An arginine at the start of a short stretch of helix, beside a sheet bearing both hydrophobic and acidic side chains, marks this site on a DUF4354 family protein from Morganellaceae. The binder is a 67-residue miniprotein. All structures and binding effects are computed, and none has been measured.

Target sequence: MKKLLLGLLLCSVGFGAVADWKYSEKVDEMRGTTQYFASLAPEKDNEGVAITLIAEGYNNKEAYNFHFSLNGAEFDCKVGDICSGLMKADNGEIKELLFELDKTNQLLGFVIGMRNFATELSGAKILYIELPILGKGMMQFKYEPNKLKWSM

Starting binder: MRYRDGDPEAVRRLARKLYRYYRRKYPDKGEAIRRTLDAVVSAQPGRSLEDLLRFSDEALAAIAALQ

Predicted structure:
């Protein structure tokens, strides 16, 4: 009976299921401040490589920095250096996306041009990011950013 | 928190890194300077016009020191 195959297709969790922002916080009791984090995974990994977008905010949940966290590979640029990639929001223009690699951690890239990046992110239904990955060339990642609940 | 408070030395470090990057990419020195200034200013969210002009001045000073 072929009814099981049809049932499996209908039970797909792919009904527009997309990664959503995951929120967390870190309290600095000495300074009386709270640091807020929001992370967004790509729609799917690309050949076992994933790049998580991380927004950093303070007490009023205003985003003030963005960075990339790379899993499954290393960025193809030198630690502490400026690295170049591409971004595209929806059907808009492909734009240069610069980031600075952490001084010691080849898995962390800090977005340069936060204002421009935040603008593209806040209006996007689909965001594409294409970044240099060691041994793999330029790799593309797709995000479906829901509205970040923070001010940007 | 590298660029959150507009620390002058952090701005100058970023300007030097960006200028070296753009000089490798663009033969025209003026274009490299222009792109460096734009990138430095764009790295400073929520800043007043006065702050952005100050960041531009810091970036220009850092570039001049590389000459």
């Amino acid at each position: 009976m072929k009814k099981l195959l049809l049932g499996l297709l209908l039970c797909s969790v792919g009904f527009g299921a997309v990664a959503d922002w995951k929120y967390s916080e870190k309290v600095d009791e000495m300074r009386g401040t709270t640091q807020y984090f929001a992370s967004l995974a790509p729609e799917k990994d690309n050949e076992g490589v994933a790049i998580t977008l991380i927004a950093e905010g303070y007490n009023n949940k205003e985003a003030y920095n963005f960075h990339f966290s790379l899993n499954g590979a290393e960025f193809d640029c030198k630690v502490g250096d400026i690295c170049s990639g591409l971004m595209k929001a929806d059907n808009g223009e492909i734009k240069e996306l610069l980031f600075e690699l952490d001084k010691t951690n080849q898995l962390l890239g800090f977005v340069i041009g936060m204002r421009n990046f935040a603008t593209e992110l806040s209006g996007a239904k689909i965001l594409y990011i294409e970044l240099p990955i060691l041994g793999k060339g330029m790799m593309q990642f797709k995000y479906e950013p829901n509205k970040l609940k923070w001010s940007m | 928190m590298r660029y959150r408070d507009g620390d002058p030395e952090a701005v100058r470090r970023l300007a030097r890194k960006l200028y070296r990057y753009y000089r490798r990419k663009y033969p025209d020195k003026g274009e490299a300077i222009r792109r460096t200034l734009d990138a430095v200013v764009s790295a400073q969210p929520g800043r007043s016009l006065e702050d952005l002009l100050r960041f531009s001045d810091e970036a220009l000073a850092a570039i001049a020191a590389l000459q």

The binder's first helix crosses target Ile82, Leu98 and Ile112, with binder Lys17 pairing with target Glu100 and binder Tyr21 hydrogen bonding to target Ser84 and Glu96. The loop after its second helix meets target Met114 and Arg115. Each candidate makes substitutions in the running best, initially this starting binder.

The first candidate carries R2K, R4Y, L18D and Y21F, and the predicted outcome is a large decline in binding. No reliable pose emerges. Binder Leu18 lay against target Ile82, a poor setting for a carboxylate, and phenylalanine lacks the hydroxyl Tyr21 offered to target Ser84 and Glu96. Either could contribute.

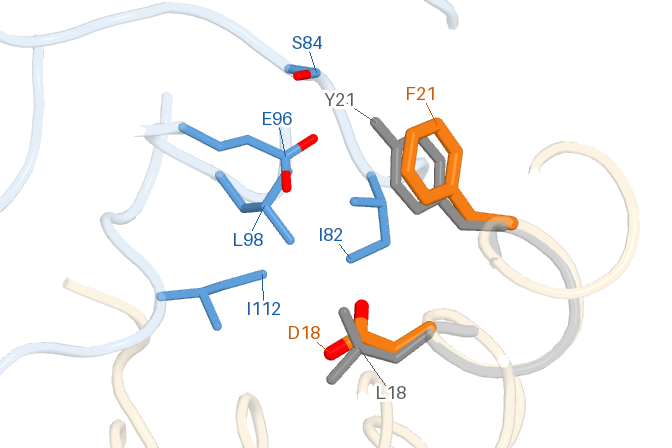
Y21F and L18D overlaid on the earlier pose near target Ile82, Ser84 and Glu96, with old side chains gray, new ones orange and target residues blue. Only one of the repeated predictions is pictured each time, with dashes for its possible hydrogen bonds; the text goes by what most predictions agree on, which may be fewer bonds.

With the running best as the baseline, R4K, K17E, Y21N and Q44R sharply lower predicted affinity. The binder cannot be placed with confidence. Plausibly, binder Glu17 repels target Glu100, the lysine's former partner, while Asn21 is too short to replace the aromatic ring.

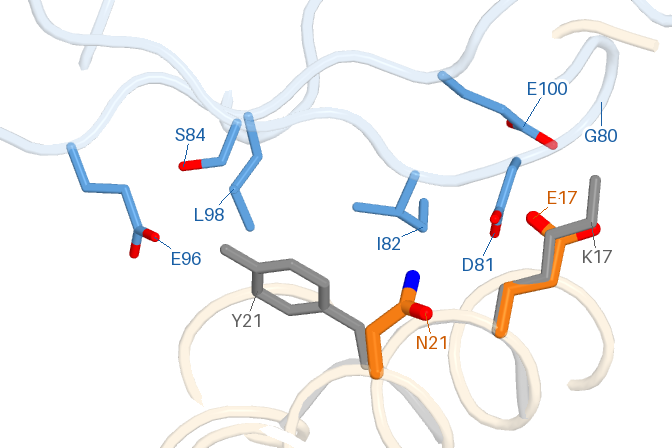
Y21N and K17E overlaid on the earlier pose near target Ser84, Glu96 and Glu100.

After M1S, L18A and S42K, modelled binding deteriorates, and the pose is uncertain. The smaller side chains may give up binder Met1's packing on target Tyr58 and Tyr64 and Leu18's on target Ile82. Lys42 also brings positive charge toward target Arg115.

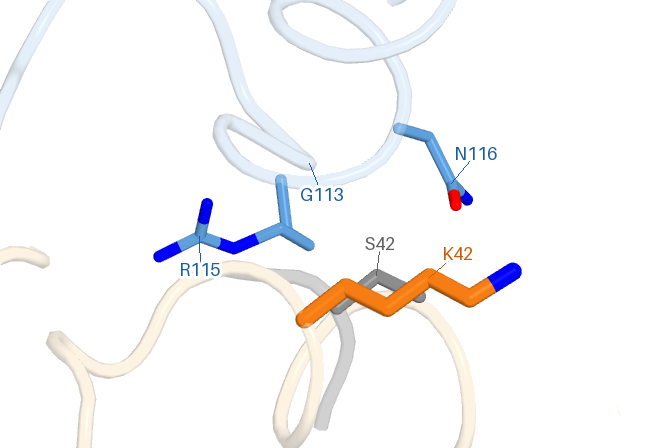
S42K near target Gly113, Arg115 and Asn116.

Swapping in R2Y, S42T and G46A is expected to leave an equally good binder. Where binder Ser42 only grazed the target, Thr42 rests against Gly113 and Asn116 and forms backbone hydrogen bonds with Met114 and Arg115. Binder Tyr2, however, loses the arginine's salt bridge to target Glu100, so gain and loss may cancel. The starting binder is kept.

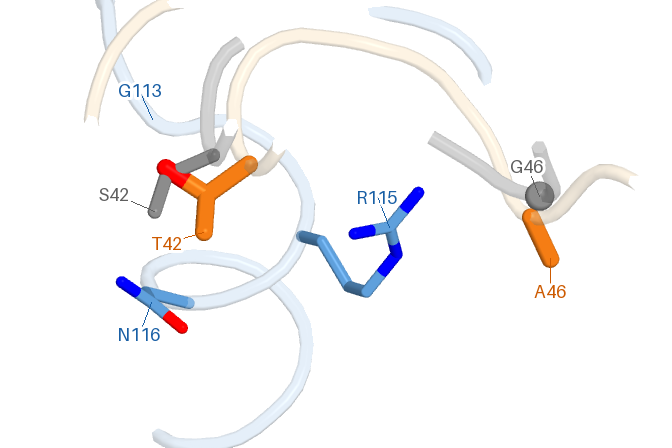
S42T and G46A near target Gly113, Arg115 and Asn116.

Y3R, K17H and L18F are introduced next, and predicted binding declines steeply. Without a dependable pose the cause is unclear, although binder Tyr3 and Lys17 both bonded to target Glu100, and Phe18 may crowd target Ile82.

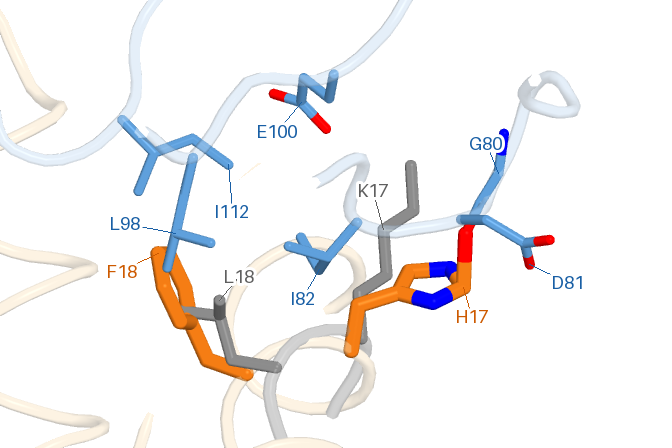
K17H and L18F near target Ile82, Glu100 and Ile112.

Against the same baseline, Y3T, K17Y and Q44E greatly lower computed affinity. The pose is again unresolved. The same binder partners of target Glu100 are replaced, and neither newcomer is positively charged, which may leave that carboxylate poorly matched.

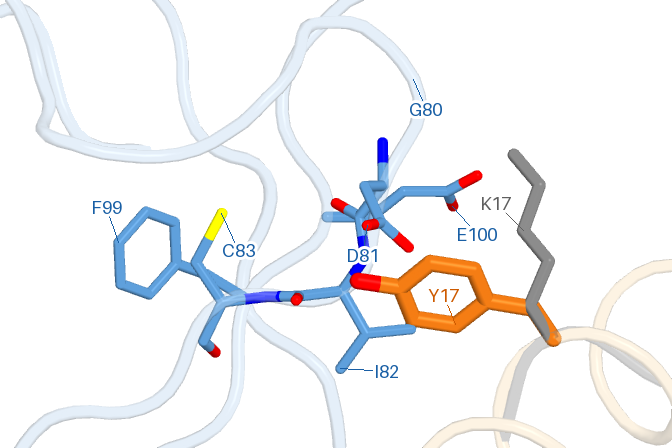
K17Y overlaid on the earlier pose near target Gly80, Ile82 and Glu100.

Modelled binding worsens after M1V, R4M and P45T. Binder Met1 and Arg4 had leaned on target Tyr58, and Pro45 on target Met114. Disturbing this packing may matter, but no trustworthy pose is available to show it.

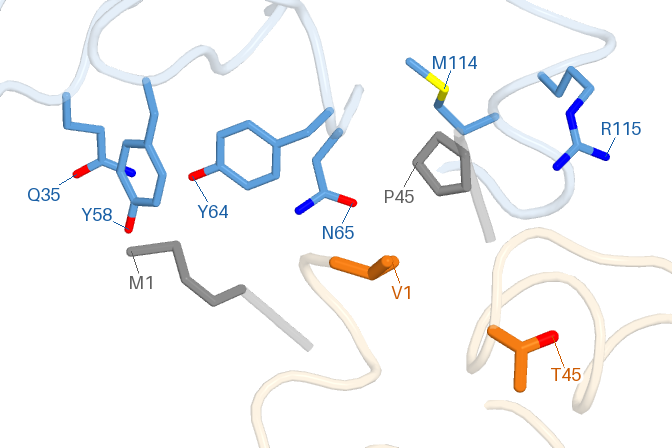
M1V and P45T overlaid on the earlier pose near target Tyr58, Tyr64 and Met114.

Swapping in S42D, A43S and Q44M gives a much stronger predicted binder, which becomes the running best. Binder Asp42 hydrogen bonds to the backbone of target Arg115 and Asn116, probably capping the helix, whose first amide groups suit a short, negative side chain. Binder Ser43 adds a hydrogen bond to the target Gly113 backbone that alanine could not make, while Met44 keeps the glutamine's main-chain bond to target Arg115. Individual contributions cannot be separated.

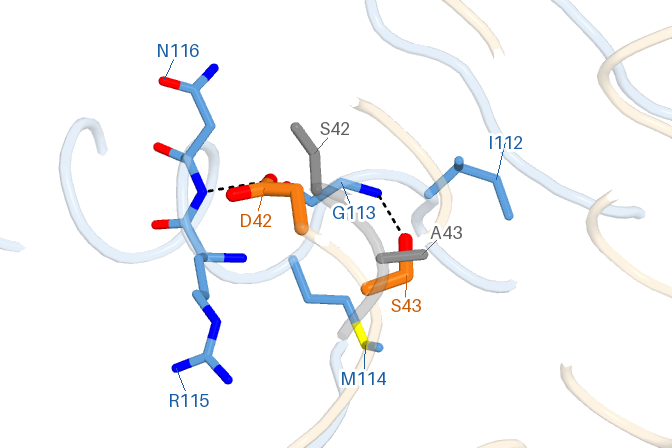
S42D and A43S near target Gly113, Arg115 and Asn116.

The next candidate carries K17H, Y22F and R47S, and the computed outcome is a decline. Binder His17 reduces the salt bridge with target Glu100 to a hydrogen bond, while Phe22 still touches target Leu98. Ser47 removes a like charge near target Arg115, but elsewhere binder Tyr21 loses target Ser84 and Asp42 loses a bond to the Arg115 backbone, which may outweigh that relief.

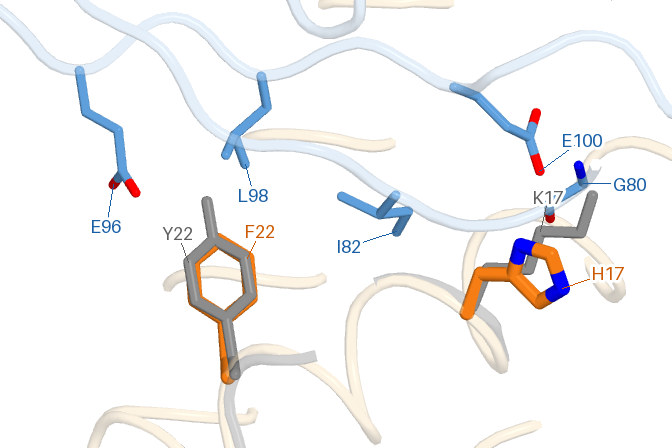
K17H and Y22F near target Leu98 and Glu100.

Relative to the running best, M1P, R2P, Y3K and A65E greatly raise predicted affinity and are carried forward. The binder's N-terminus leaves target Tyr58 and Tyr64, and both prolines settle on target Phe110. Positions 2 and 3 give up their polar bonds to target Glu100, but binder Arg4 now forms a salt bridge there and bonds to the target Val111 backbone. Rigid prolines suit an aromatic face and may help orient this arginine. Binder Lys3 and Glu65 make no lasting contact.

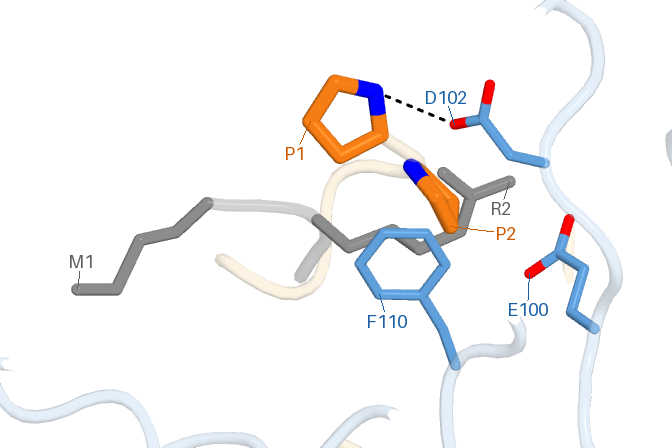
M1P and R2P near target Glu100 and Phe110, with the old binder overlaid on the new pose.

After P1V, V41Y and S43G, modelled binding deteriorates severely. Binder Val1 and Pro2 both leave target Phe110, Gly43 lacks the hydroxyl that reached target Gly113, and Tyr41 finds no partner. Loosening at both ends of the interface probably explains the drop.

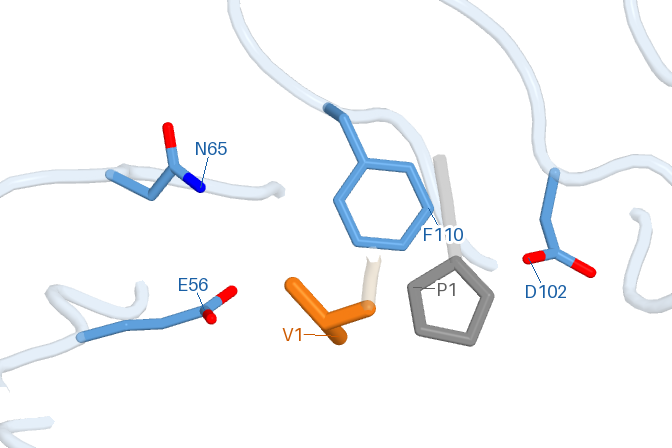
P1V near target Asp102 and Phe110.

Swapping in K17A, A39Q and R47Q is predicted to strengthen binding, and this candidate becomes the running best. Binder Ala17 still touches target Ile82 but gives up the bonds to target Gly80 and Glu100, perhaps affordably because binder Arg4 and Arg13 pair with that glutamate. Gln39 reaches target Ile112. Gln47 loses a salt bridge to target Glu62 but lies against Arg115 without the former charge repulsion.

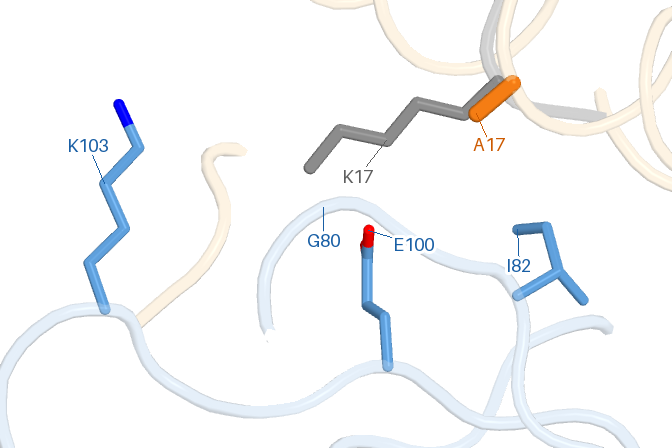
K17A near target Gly80, Ile82 and Glu100.

K3R, R4Y and Y22F are then introduced, and the predicted outcome is a large decline. Binder Tyr4 offers target Glu100 only a hydrogen bond in place of the salt bridge and loses the Val111 backbone. The pose shifts, with binder Arg3 displacing the prolines on target Phe110, which suggests that Arg4 anchors the terminus.

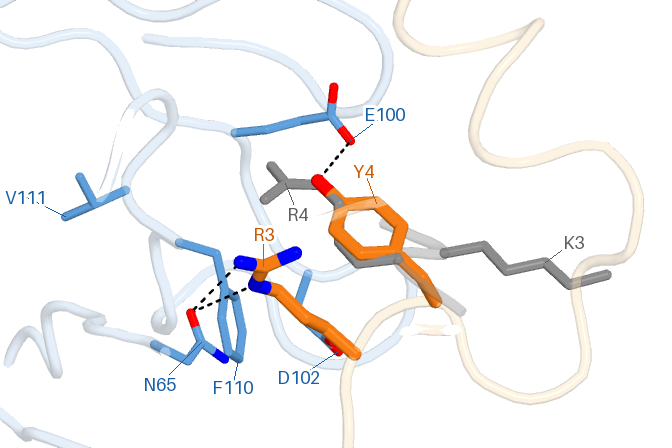
R4Y and K3R near target Glu100, Phe110 and Val111, with the old binder overlaid on the new pose.

With the running best as the baseline, R13Y, D42E and S43N lower computed affinity. Binder Tyr13 trades the salt bridge with target Glu100 for contacts with Gly80 and Lys103. Glu42 retains only a main-chain bond to target Arg115, so it seems too long to cap the helix. Asn43 keeps the bond to target Gly113 and touches Ile112, but binder Leu14, Leu18 and Gln39 lose that isoleucine.

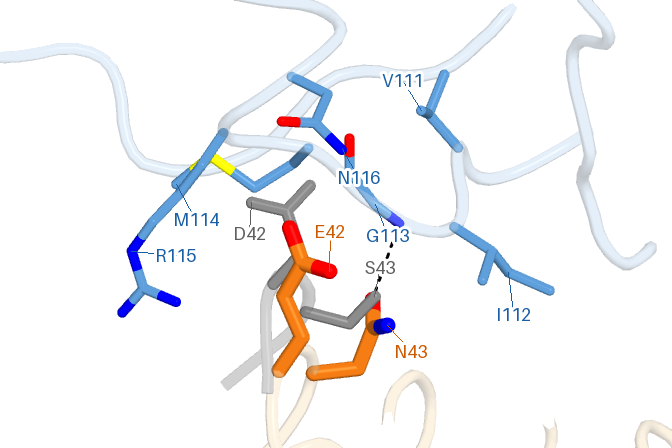
D42E and S43N near target Ile112, Gly113, Arg115 and Asn116.

Modelled binding remains comparable after K3R, Y22F and I33R, and the running best stands. Binder Arg3 and Arg33 stay clear of the target, Phe22 rests on target Leu98, and Gln39 slips off target Ile112. Since K3R and Y22F are tolerated here, R4Y is the likely cause of the earlier decline involving them.

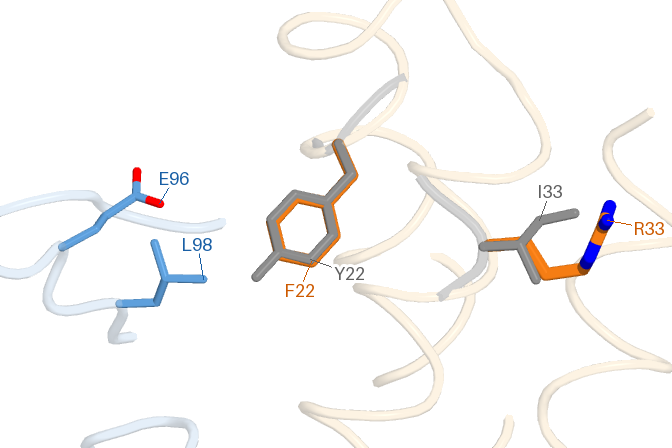
Y22F and I33R, with target Glu96 and Leu98.

Swapping in P1W, R13K, Y21H and V41L leaves a far weaker predicted binder. Binder Trp1 covers target Phe110 and His67, and Leu41 gains a main-chain bond to target Arg115. However, Lys13 fails to keep the salt bridge with target Glu100, and the smaller His21 holds target Glu96 but misses Ser84. These losses appear to dominate.

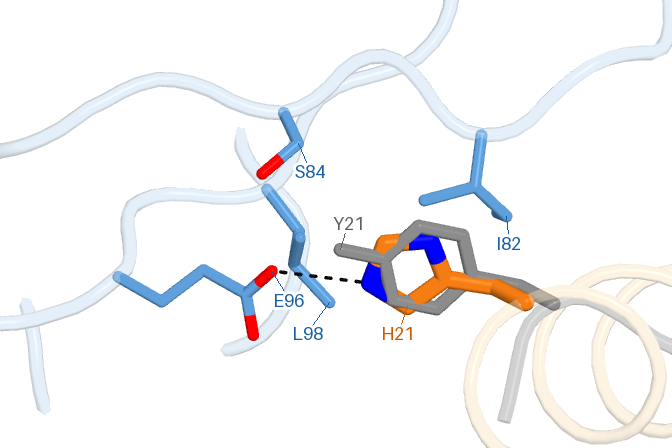
Y21H near target Ile82, Ser84, Glu96 and Leu98.

Another candidate carries P2E, Y21S and V41S, and computed binding falls sharply. No credible pose results. Binder Glu2 would put negative charge beside target Glu100, and Ser21 keeps a hydroxyl but lacks the ring that spanned target Ile82 and Leu98.

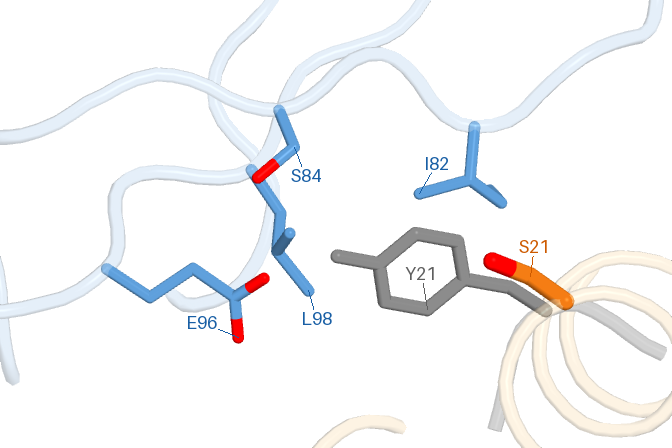
Y21S near target Ile82, Ser84, Glu96 and Leu98.

Against the running best, L18I, S43F and G46D lower predicted affinity. Binder Ile18 keeps target Ile82 but loses Ile112, Phe43 exchanges the hydrogen bond to target Gly113 for packing on Ile112, and Asp46 approaches the like-charged target Glu62. Binder Arg4 also turns from target Glu100 toward Asn65. Any of these may contribute.

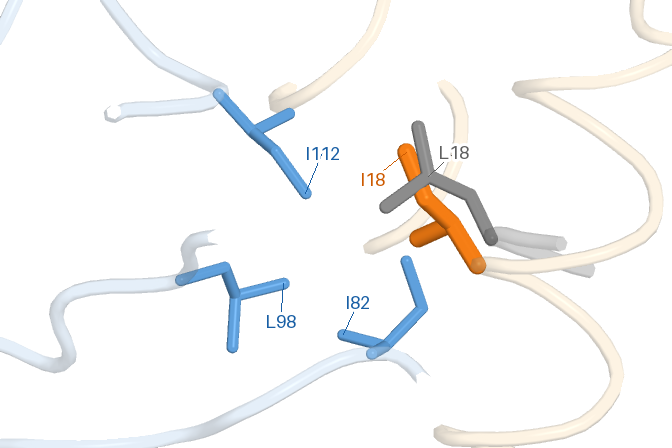
L18I near target Ile82, Leu98 and Ile112.

The best design overall combines S42D, A43S and Q44M with M1P, R2P, Y3K and A65E, and with K17A, A39Q and R47Q. Its interface is modelled with confidence, and it is predicted to bind far better than the starting binder.

Final binder: PPKRDGDPEAVRRLARALYRYYRRKYPDKGEAIRRTLDQVVDSMPGQSLEDLLRFSDEALAAIAELQ

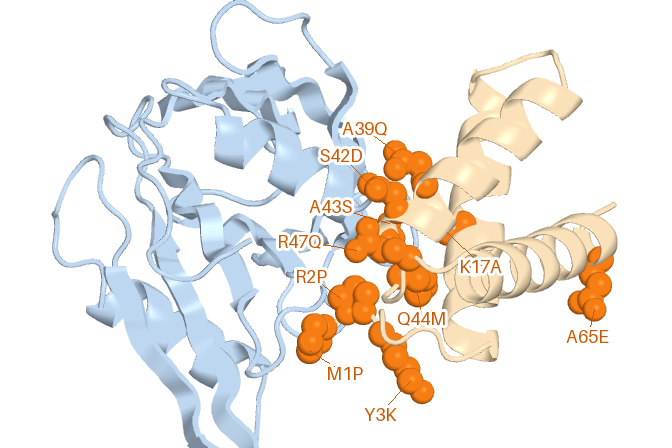
The final complex, with the target pale blue, the binder pale orange and side chains that differ from the start as orange spheres.

Because substitutions came in groups, preferences at single positions are inferences. On the sheet, the predictions favor tyrosine at binder position 21, covering target Ile82 and Leu98 while bonding to Ser84 and Glu96, and leucines at 14 and 18 against target Ile112. They favor arginines at binder positions 4 and 13 for target Glu100, lysine at 25 for target Glu96, and prolines at 1 and 2 on target Phe110, with alanine sufficient at 17. At the start of the target helix, they favor short polar side chains that bond to backbone, namely binder Asp42 and Ser43, with a neutral residue at 47 beside target Arg115. They disfavor replacing binder Tyr21 or Arg4, lengthening the side chains at 42 and 43, placing charge against target Ile82, and bringing acidic residues near target Glu100 or Glu62.